Mutating a minibinder against an actinomycete cupin

The target is a quercetin dioxygenase-like cupin family protein from Actinomycetes, possibly just one domain of it: MSVVHAGDAEVHEMHGATFTSYVAPRTGSGELCAWRLDIKPDTTGVAHSVTREEVLYLLDGELRVTVEGVTHTVIKGDAVLVPAGATLRVDNLGPTTATAWVSTSVGLEGVLADGTRITPPWVS

The starting binder is a helical miniprotein of 85 residues: NNNDEKELKKTINMLFYFARWLVNKLERDPDNAEEVEKLISLVRNLIKKAKKSGDKEKLRRARELRRAAERVRERSRRHRGRSNQ

Modelled complex:
């Protein structure tokens, strides 16, 4: 399948963040995953590390993205590279919903501070 | 402290979502032994965190998920055993 229409994307919603999965093994990808991330105002994320590189491109709004303990203000048109193994936290402390396009490779796991490993549904 | 409690609550809710999603997936595709073991580990962590939170309702729901995860594991073992025979 070469085109994933918006109606065919799989939606995962958790506590003010919505992950809309377009490109993943479920839709036929062998190497790349990609999803749209929407984060409501006053929403803070959970710190975790990622086992593969992750790229976030901000489409709208503003995010505070903390990579390896360094916090960056990310605005429309910015891209963030999260290196494999790096700790990541994404917060929306702005007044409007922030929207980003996020990509990684198939096989990505998130690792929580206590060592818990998770394969997110949006890369499956 | 209040910040630690808020972070624990967010983590518990996230783990509930992932565990429920994985149970549903593996009920339809029981052959993935690696994912079954990830589910068991995830649910064990969820129960530990629910106990720490003191929230009796979340602990009860976490134990229900553990029972569902164990049924998935038993089903998976039977399915793979039949395939190997």
């Amino acid at each position: 399948m070469s085109v994933v229409h918006a109606g065919d994307a799989e939606v995962h919603e958790m506590h003010g963040a919505t992950f809309t999965s377009y490109v993943a093994p479920r839709t036929g990808s062998g190497e790349l995953c990609a999803w749209r991330l929407d984060i409501k105002p006053d929403t803070t994320g959970v710190a975790h590390s990622v086992t593969r590189e992750e790229v976030l491109y901000l489409l709208d709004g503003e995010l505070r993205v903390t990579v390896e303990g360094v916090t960056h203000t990310v605005i429309k048109g910015d891209a963030v590279l999260v290196p494999a193994g790096a700790t990541l936290r994404v917060d929306n402390l702005g007044p409007t919903t922030a929207t980003a396009w996020v990509s990684t490779s198939v096989g990505l796991e998130g690792v929580l501070a206590d060592g818990t490993r998770i394969t997110p549904p949006w890369v499956s | 402290n209040n910040n630690d409690e808020k972070e624990l609550k967010k983590t518990i809710n996230m783990l509930f979502y992932f565990a429920r999603w994985l149970v549903n997936k593996l009920e339809r595709d029981p052959d993935n032994a690696e994912e079954v073991e990830k589910l068991i580990s995830l649910v064990r962590n969820l129960i530990k965190k629910a106990k720490k939170s003191g929230d009796k309702e979340k602990l009860r729901r976490a134990r229900e998920l553990r029972r569902a995860a164990e049924r998935v594991r038993e089903r998976s073992r039977r399915h793979r055993g039949r395939s190997n025979q």

The site combines the target's strands and loops around Glu10 to His15, Thr44 to Val46, Arg89, and Glu109 to Ser124. Binder helix 1 lies across it, with Met14, Tyr17, Phe18 and Trp21 supplying much of the nonpolar contact, while helix 2 makes polar contacts with the target's Glu109, Asp114 and Thr116. Both chains have a Met14.

Nothing here is measured in a lab: structures and outcomes alike are computed. Each design adds binder mutations to the incumbent, the best sequence so far.

Variant K10R/L42F has lower predicted affinity than the starting binder. On helix 1, Arg10 keeps lysine's hydrogen bonds to the backbone of target Thr44 and Gly45 but trades the bond to the Thr44 side chain for packing. On helix 2, Phe42 rests against target Thr116 and Ile118, which leucine only grazed. Binder Glu7 loses its salt bridge to target Arg89. The added packing apparently doesn't compensate, and the start remains the incumbent.

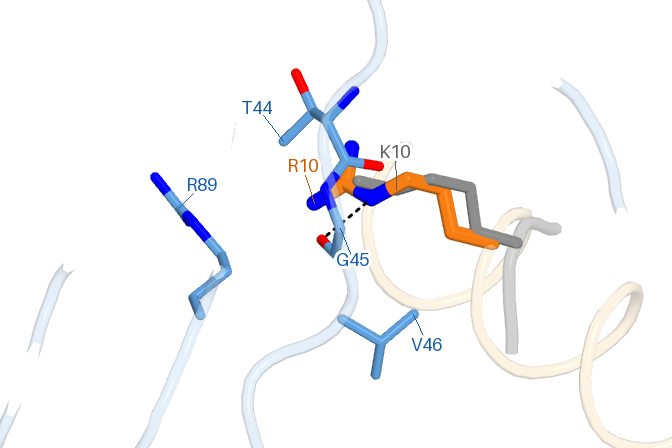
K10R beside target Thr44, Gly45, Val46 and Arg89, with the old side chain gray, the new one orange and target residues blue. Only one of the repeated predictions is pictured each time, with dashes for its possible hydrogen bonds; the text follows the consensus of the predictions, so the two can differ.

As for T11I/N45A, the binder ends up binding better in the model. Ile11 on helix 1 sets a hydrocarbon side chain against target Val46, which threonine hardly reached. Ala45 on helix 2 gives up asparagine's hydrogen bonds to target Asp114 and Thr116 and simply nestles against Thr116. Elsewhere, binder Met14, Phe18 and Lys38 gain contacts with target Ile118, Pro120 and Thr119 respectively, although the Glu7 salt bridge goes. Closer nonpolar packing may outweigh the lost polar bonds. This becomes the incumbent, with both mutations carried forward.

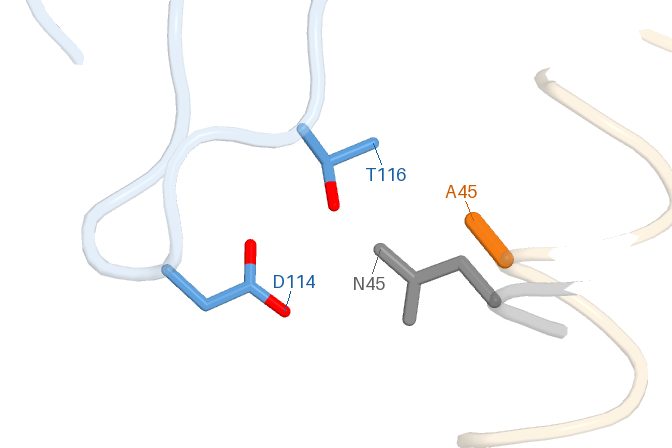
N45A with target Asp114 and Thr116.

F18I/W21F is probably a neutral change, going by the prediction. Phe18 spans target Met14, Ile118, Pro120, Pro121 and Trp122, whereas the smaller Ile18 keeps only Pro121. One turn along, Phe21 holds target His12 and Pro121 and swaps Ser124 for Glu10. Binder Leu15 picks up target Ile118 and the Glu7 salt bridge returns, which may offset the losses. The incumbent stays.

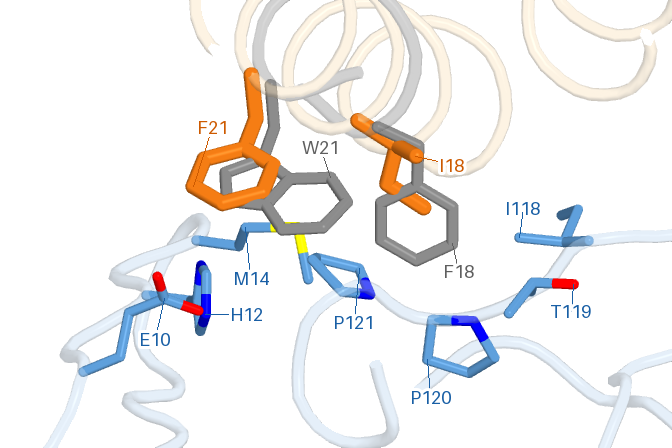
F18I/W21F with target Glu10, His12, Met14, Ile118 and Pro121.

Under M14I/Y17H, interaction with the target is predicted to be disfavoured. The binder's flexible Met14 reaches target Leu112 and Ile118; the shorter, branched isoleucine loses both, keeping target Met14 and adding Val46. His17 preserves tyrosine's hydrogen bond to target His12 but no longer touches Pro121. Either loss of reach could explain the drop, and neither mutation is kept.

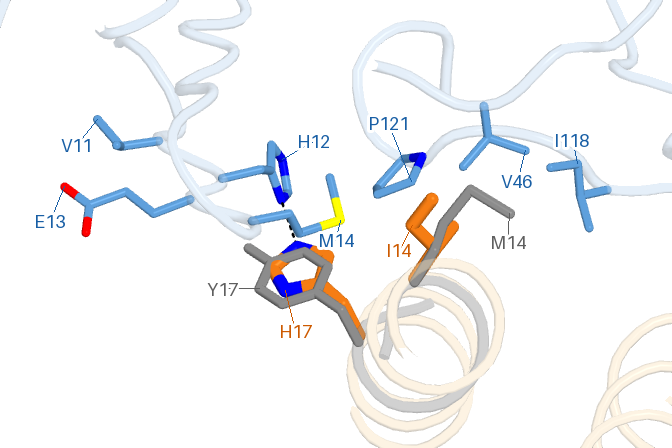
M14I/Y17H with target His12, Met14, Val46, Ile118 and Pro121.

Variant K10R/F18Y comes out below the incumbent in computed affinity. Arg10 again leans on target Thr44 in place of bonding to its side chain. Tyr18 touches the same residues as phenylalanine, so its contacts don't explain the decline. One possibility is that its hydroxyl sheds water in a nonpolar patch without finding a partner.

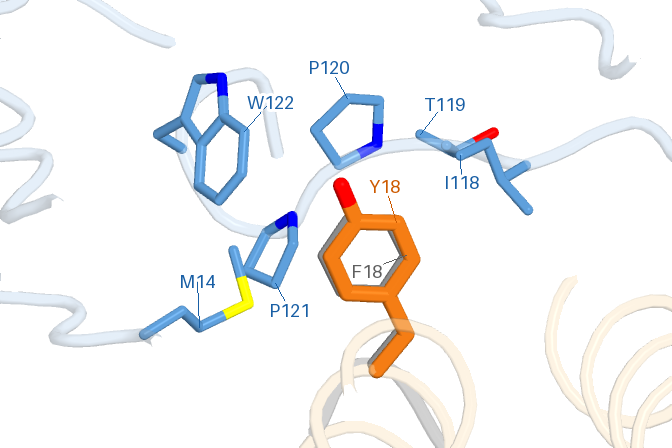
F18Y with target Met14, Ile118, Pro120, Pro121 and Trp122.

With Y17E/R71A, the modelled binder ends up binding far worse. Glu17 retains contact with target Met14 but loses the hydrogen bond to His12 and the ring's packing against His12 and Pro121. A carboxylate plausibly makes a poor cover for this surface. Position 71, on helix 3, has no lasting target contact before or after, though an effect on the binder's fold can't be excluded.

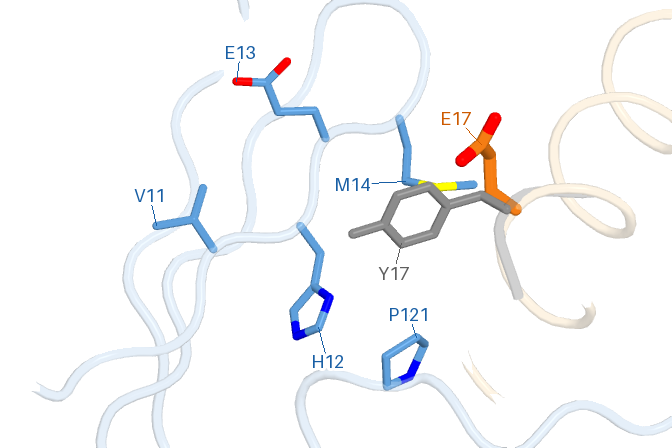
Y17E with target His12, Met14 and Pro121.

The prediction marks E7L/Y17W as probably a worse binder. Leu7, early in helix 1, only brushes target Val46. Trp17 spreads onto target Glu13 and Trp122, and hydrogen bonds to the Glu13 backbone instead of His12. Meanwhile binder Lys10, Met14 and Phe18 lose their contacts with target Gly45, Ile118 and Pro120 respectively. The larger ring may gain its surface by unseating its neighbours.

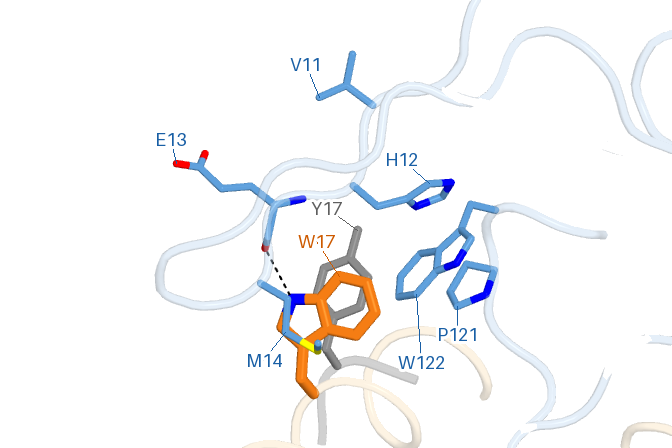
Y17W with target His12, Glu13, Met14, Pro121 and Trp122.

Under L15A/K49R, the interaction is expected to be strongly disfavoured. Arg49 on helix 2 makes the same salt bridge to target Asp114 as lysine, and Ala15 loses only a glancing contact with Ile118. Binder Met14 also slips off Ile118, although Leu42 gains it, and Lys38 releases target Thr119. These shifts hardly explain so large a drop; Leu15 may help hold the binder's helices in position.

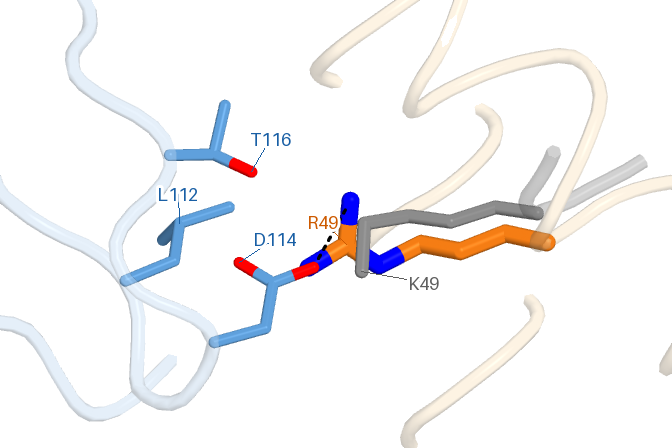
K49R with target Leu112, Asp114 and Thr116.

Variant F18H/L42F has much lower predicted affinity than the incumbent. His18 keeps target Ile118, Pro121 and Trp122 but loses Met14 and Pro120, placing a polar ring on a nonpolar patch. Phe42 again lies against target Thr116 and Ile118, and the Glu7 salt bridge returns. Polarity at 18 is a plausible cost, but so is crowding at 42, since both designs with Phe42 fall behind.

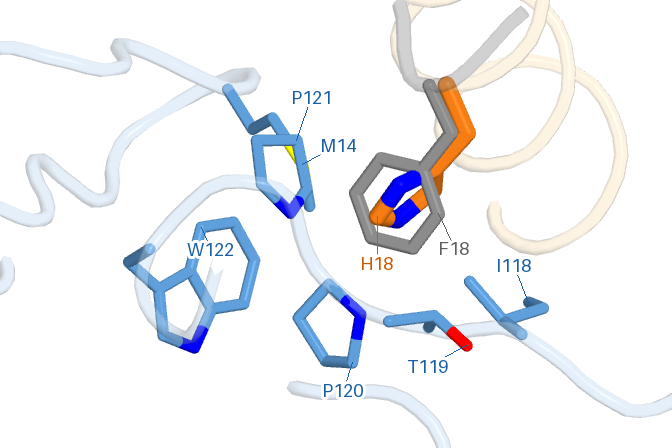
F18H with target Met14, Ile118, Pro120, Pro121 and Trp122.

As for K10R/V72I, the binder is modelled as binding about as well as before. Arg10 hydrogen bonds to the backbone of target Thr44 and Gly45, much as lysine can, and position 72 on helix 3 stays off the interface. Arginine therefore looks tolerable, which shifts suspicion towards its earlier partners, L42F and F18Y. Neither mutation is carried forward.

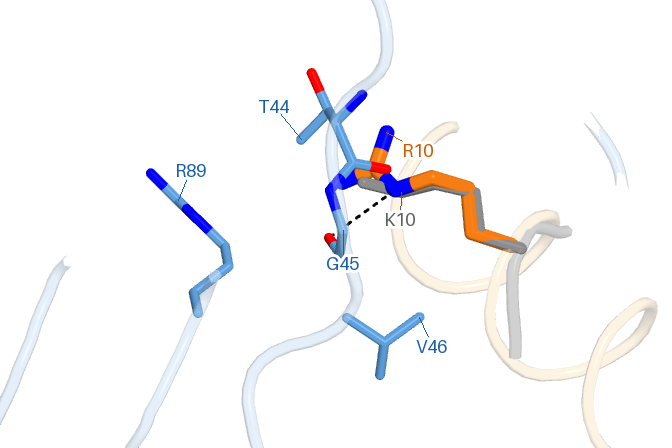
K10R with target Thr44, Gly45, Val46 and Arg89.

K10E/Y17H probably weakens binding, according to the model. Glu10 abandons target Thr44 and Gly45 for His15, which it touches and hydrogen bonds through a backbone group. Removing a positive charge near target Arg89 might seem attractive, but no salt bridge replaces it. His17 again keeps target His12 and Met14 while losing Pro121, a loss common to both histidine designs.

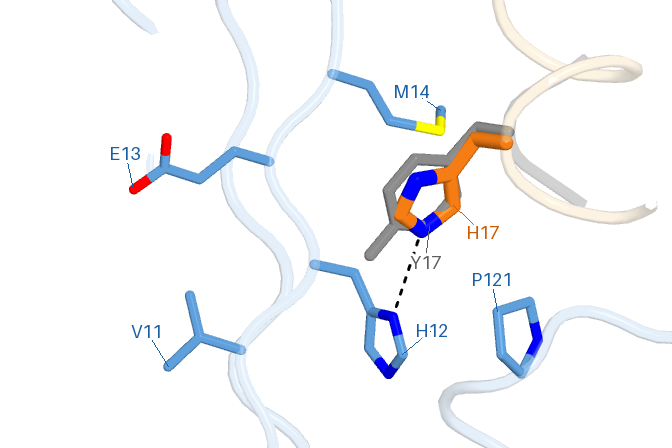
Y17H with target His12, Met14 and Pro121.

Under Y17K/K38S, the predicted interaction is heavily disfavoured. The complex has no reliable modelled arrangement, so new contacts can't be read. The mutations remove the ring that covers target His12, Met14 and Pro121, along with the helix 2 lysine that pairs with target Glu109 and hydrogen bonds to Thr119. Weakening both helices' hold at once may be too much.

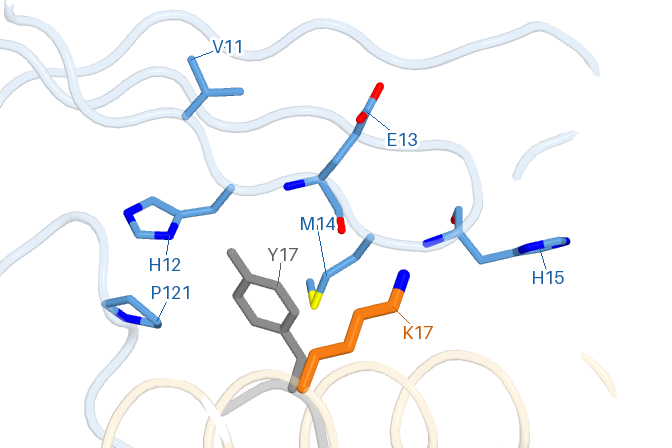
Y17K laid onto the incumbent's pose, with target His12, Met14 and Pro121.

Variant F18I/L22H has higher predicted affinity than the incumbent. Ile18 covers less than phenylalanine but stays on target Ile118 and Pro121. Further along helix 1, where Leu22 made no steady contact, His22 lies against target Thr119 and hydrogen bonds to its backbone, while binder Lys38 lets go of that residue. Binder Leu15 takes over Ile118 from binder Met14, and Tyr17 leaves target Pro121. Since F18I was neutral alongside W21F, the new histidine bond is an appealing explanation, though the smaller isoleucine may help it form. Both mutations go into the new incumbent.

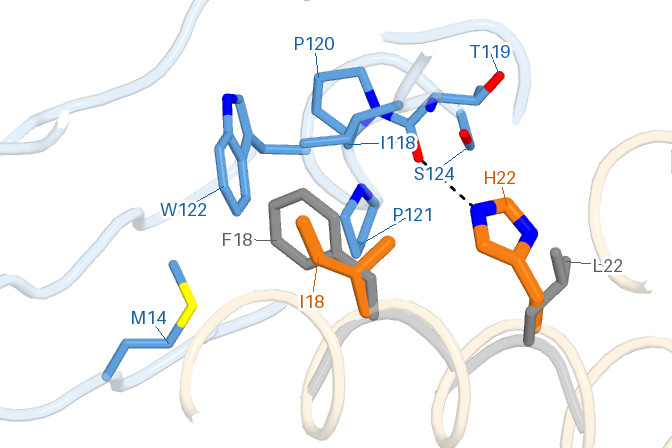
F18I/L22H with target Ile118, Thr119, Pro120 and Pro121.

With F16I/Y17K, the binder ends up with about the same computed binding. Position 16 has no steady target contact either way. Lys17 gives up target His12, but its long chain rests on target Met14 and it hydrogen bonds to the Glu13 backbone. Lysine is thus tolerated here, perhaps because Lys38 is intact or because His22 now provides support. The incumbent is unchanged.

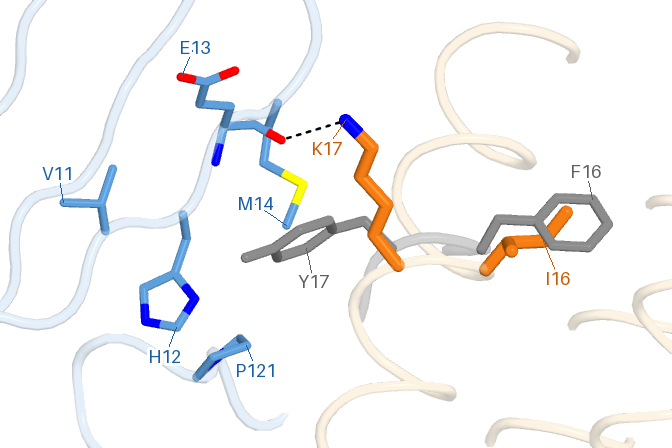
F16I/Y17K with target His12, Glu13 and Met14.

K10I/Y17K is likewise predicted to be a neutral change. Lys17 repeats its contacts with target Glu13 and Met14. Ile10 gives up the hydrogen bonds to target Thr44 and Gly45, sits against His15 and removes the like charge near Arg89. These effects may cancel, and the lysine's bonds look dispensable in this background. Neither mutation is adopted.

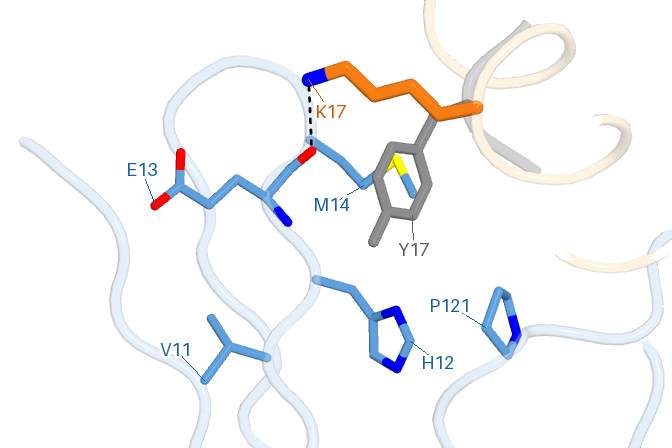
Y17K with target His12, Glu13 and Met14.

Under I40V/V72I, the modelled interaction is essentially unaffected. Both are conservative hydrophobic swaps, on helices 2 and 3, and neither position holds a target contact before or after. The incumbent stands.

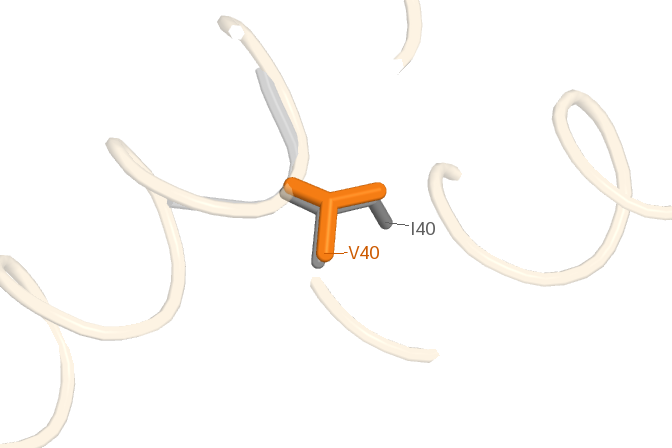
I40V, with no target residue close enough to draw.

Variant E7Q/L15R has lower expected affinity than the incumbent. Gln7 replaces a salt bridge to target Arg89 with a hydrogen bond to the Gly45 backbone. Arg15 leaves target Ile118 to lie along Leu112 and pair with Asp114. Binder Ala45 loses target Thr116, and binder Glu34 comes near the like-charged target Glu109. Despite new hydrogen bonds to target Thr119, the rearrangement seems to cost more than it gains.

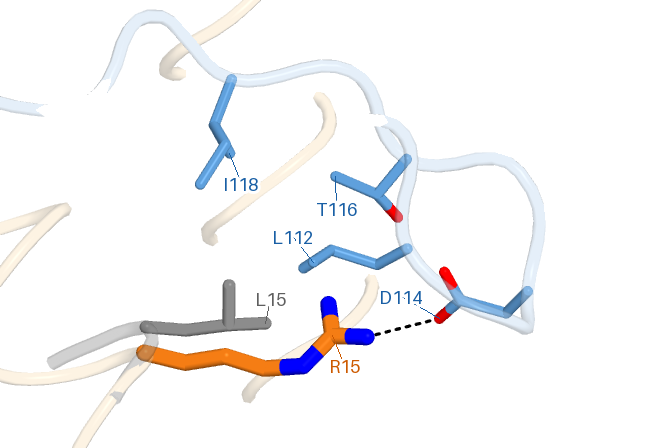
L15R with target Leu112, Asp114, Thr116 and Ile118.

The best design overall carries T11I/F18I/L22H/N45A. It has a confidently modelled interface and is predicted to bind far better than the start: NNNDEKELKKIINMLFYIARWHVNKLERDPDNAEEVEKLISLVRALIKKAKKSGDKEKLRRARELRRAAERVRERSRRHRGRSNQ

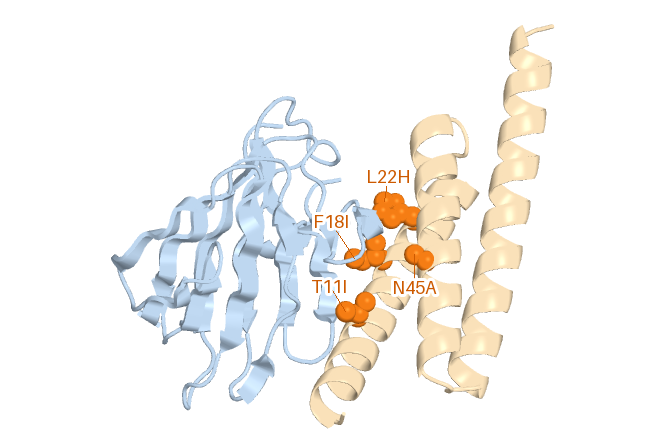
The final complex, with the target pale blue, the binder pale orange and the side chains that differ from the start as orange spheres.

For this target, the predictions favour a nonpolar face on helix 1: Ile11 against target Val46, Met14 across target Met14, Val46 and Leu112, Leu15 on Ile118, and isoleucine or phenylalanine at 18 over Ile118 and Pro121. An aromatic at 21 covers target His12 and Pro121. Polar groups fit at the edges, with His22 bonding to the target's Thr119 backbone and Tyr17 to His12, although lysine can serve at 17 in the final background. Position 10 accepts lysine, arginine or isoleucine in at least one setting each. On helix 2, the favoured arrangement is a small Ala45 against target Thr116, with Lys38 and Lys49 pairing with Glu109 and Asp114.

The predictions argue against polar rings at 18, glutamate, histidine or tryptophan at 17, alanine or arginine at 15, and phenylalanine at 42, and they give no encouragement to shortening Met14 or Lys38. Every mutation was tested with a partner, so these preferences are inferences, and real binding remains unknown.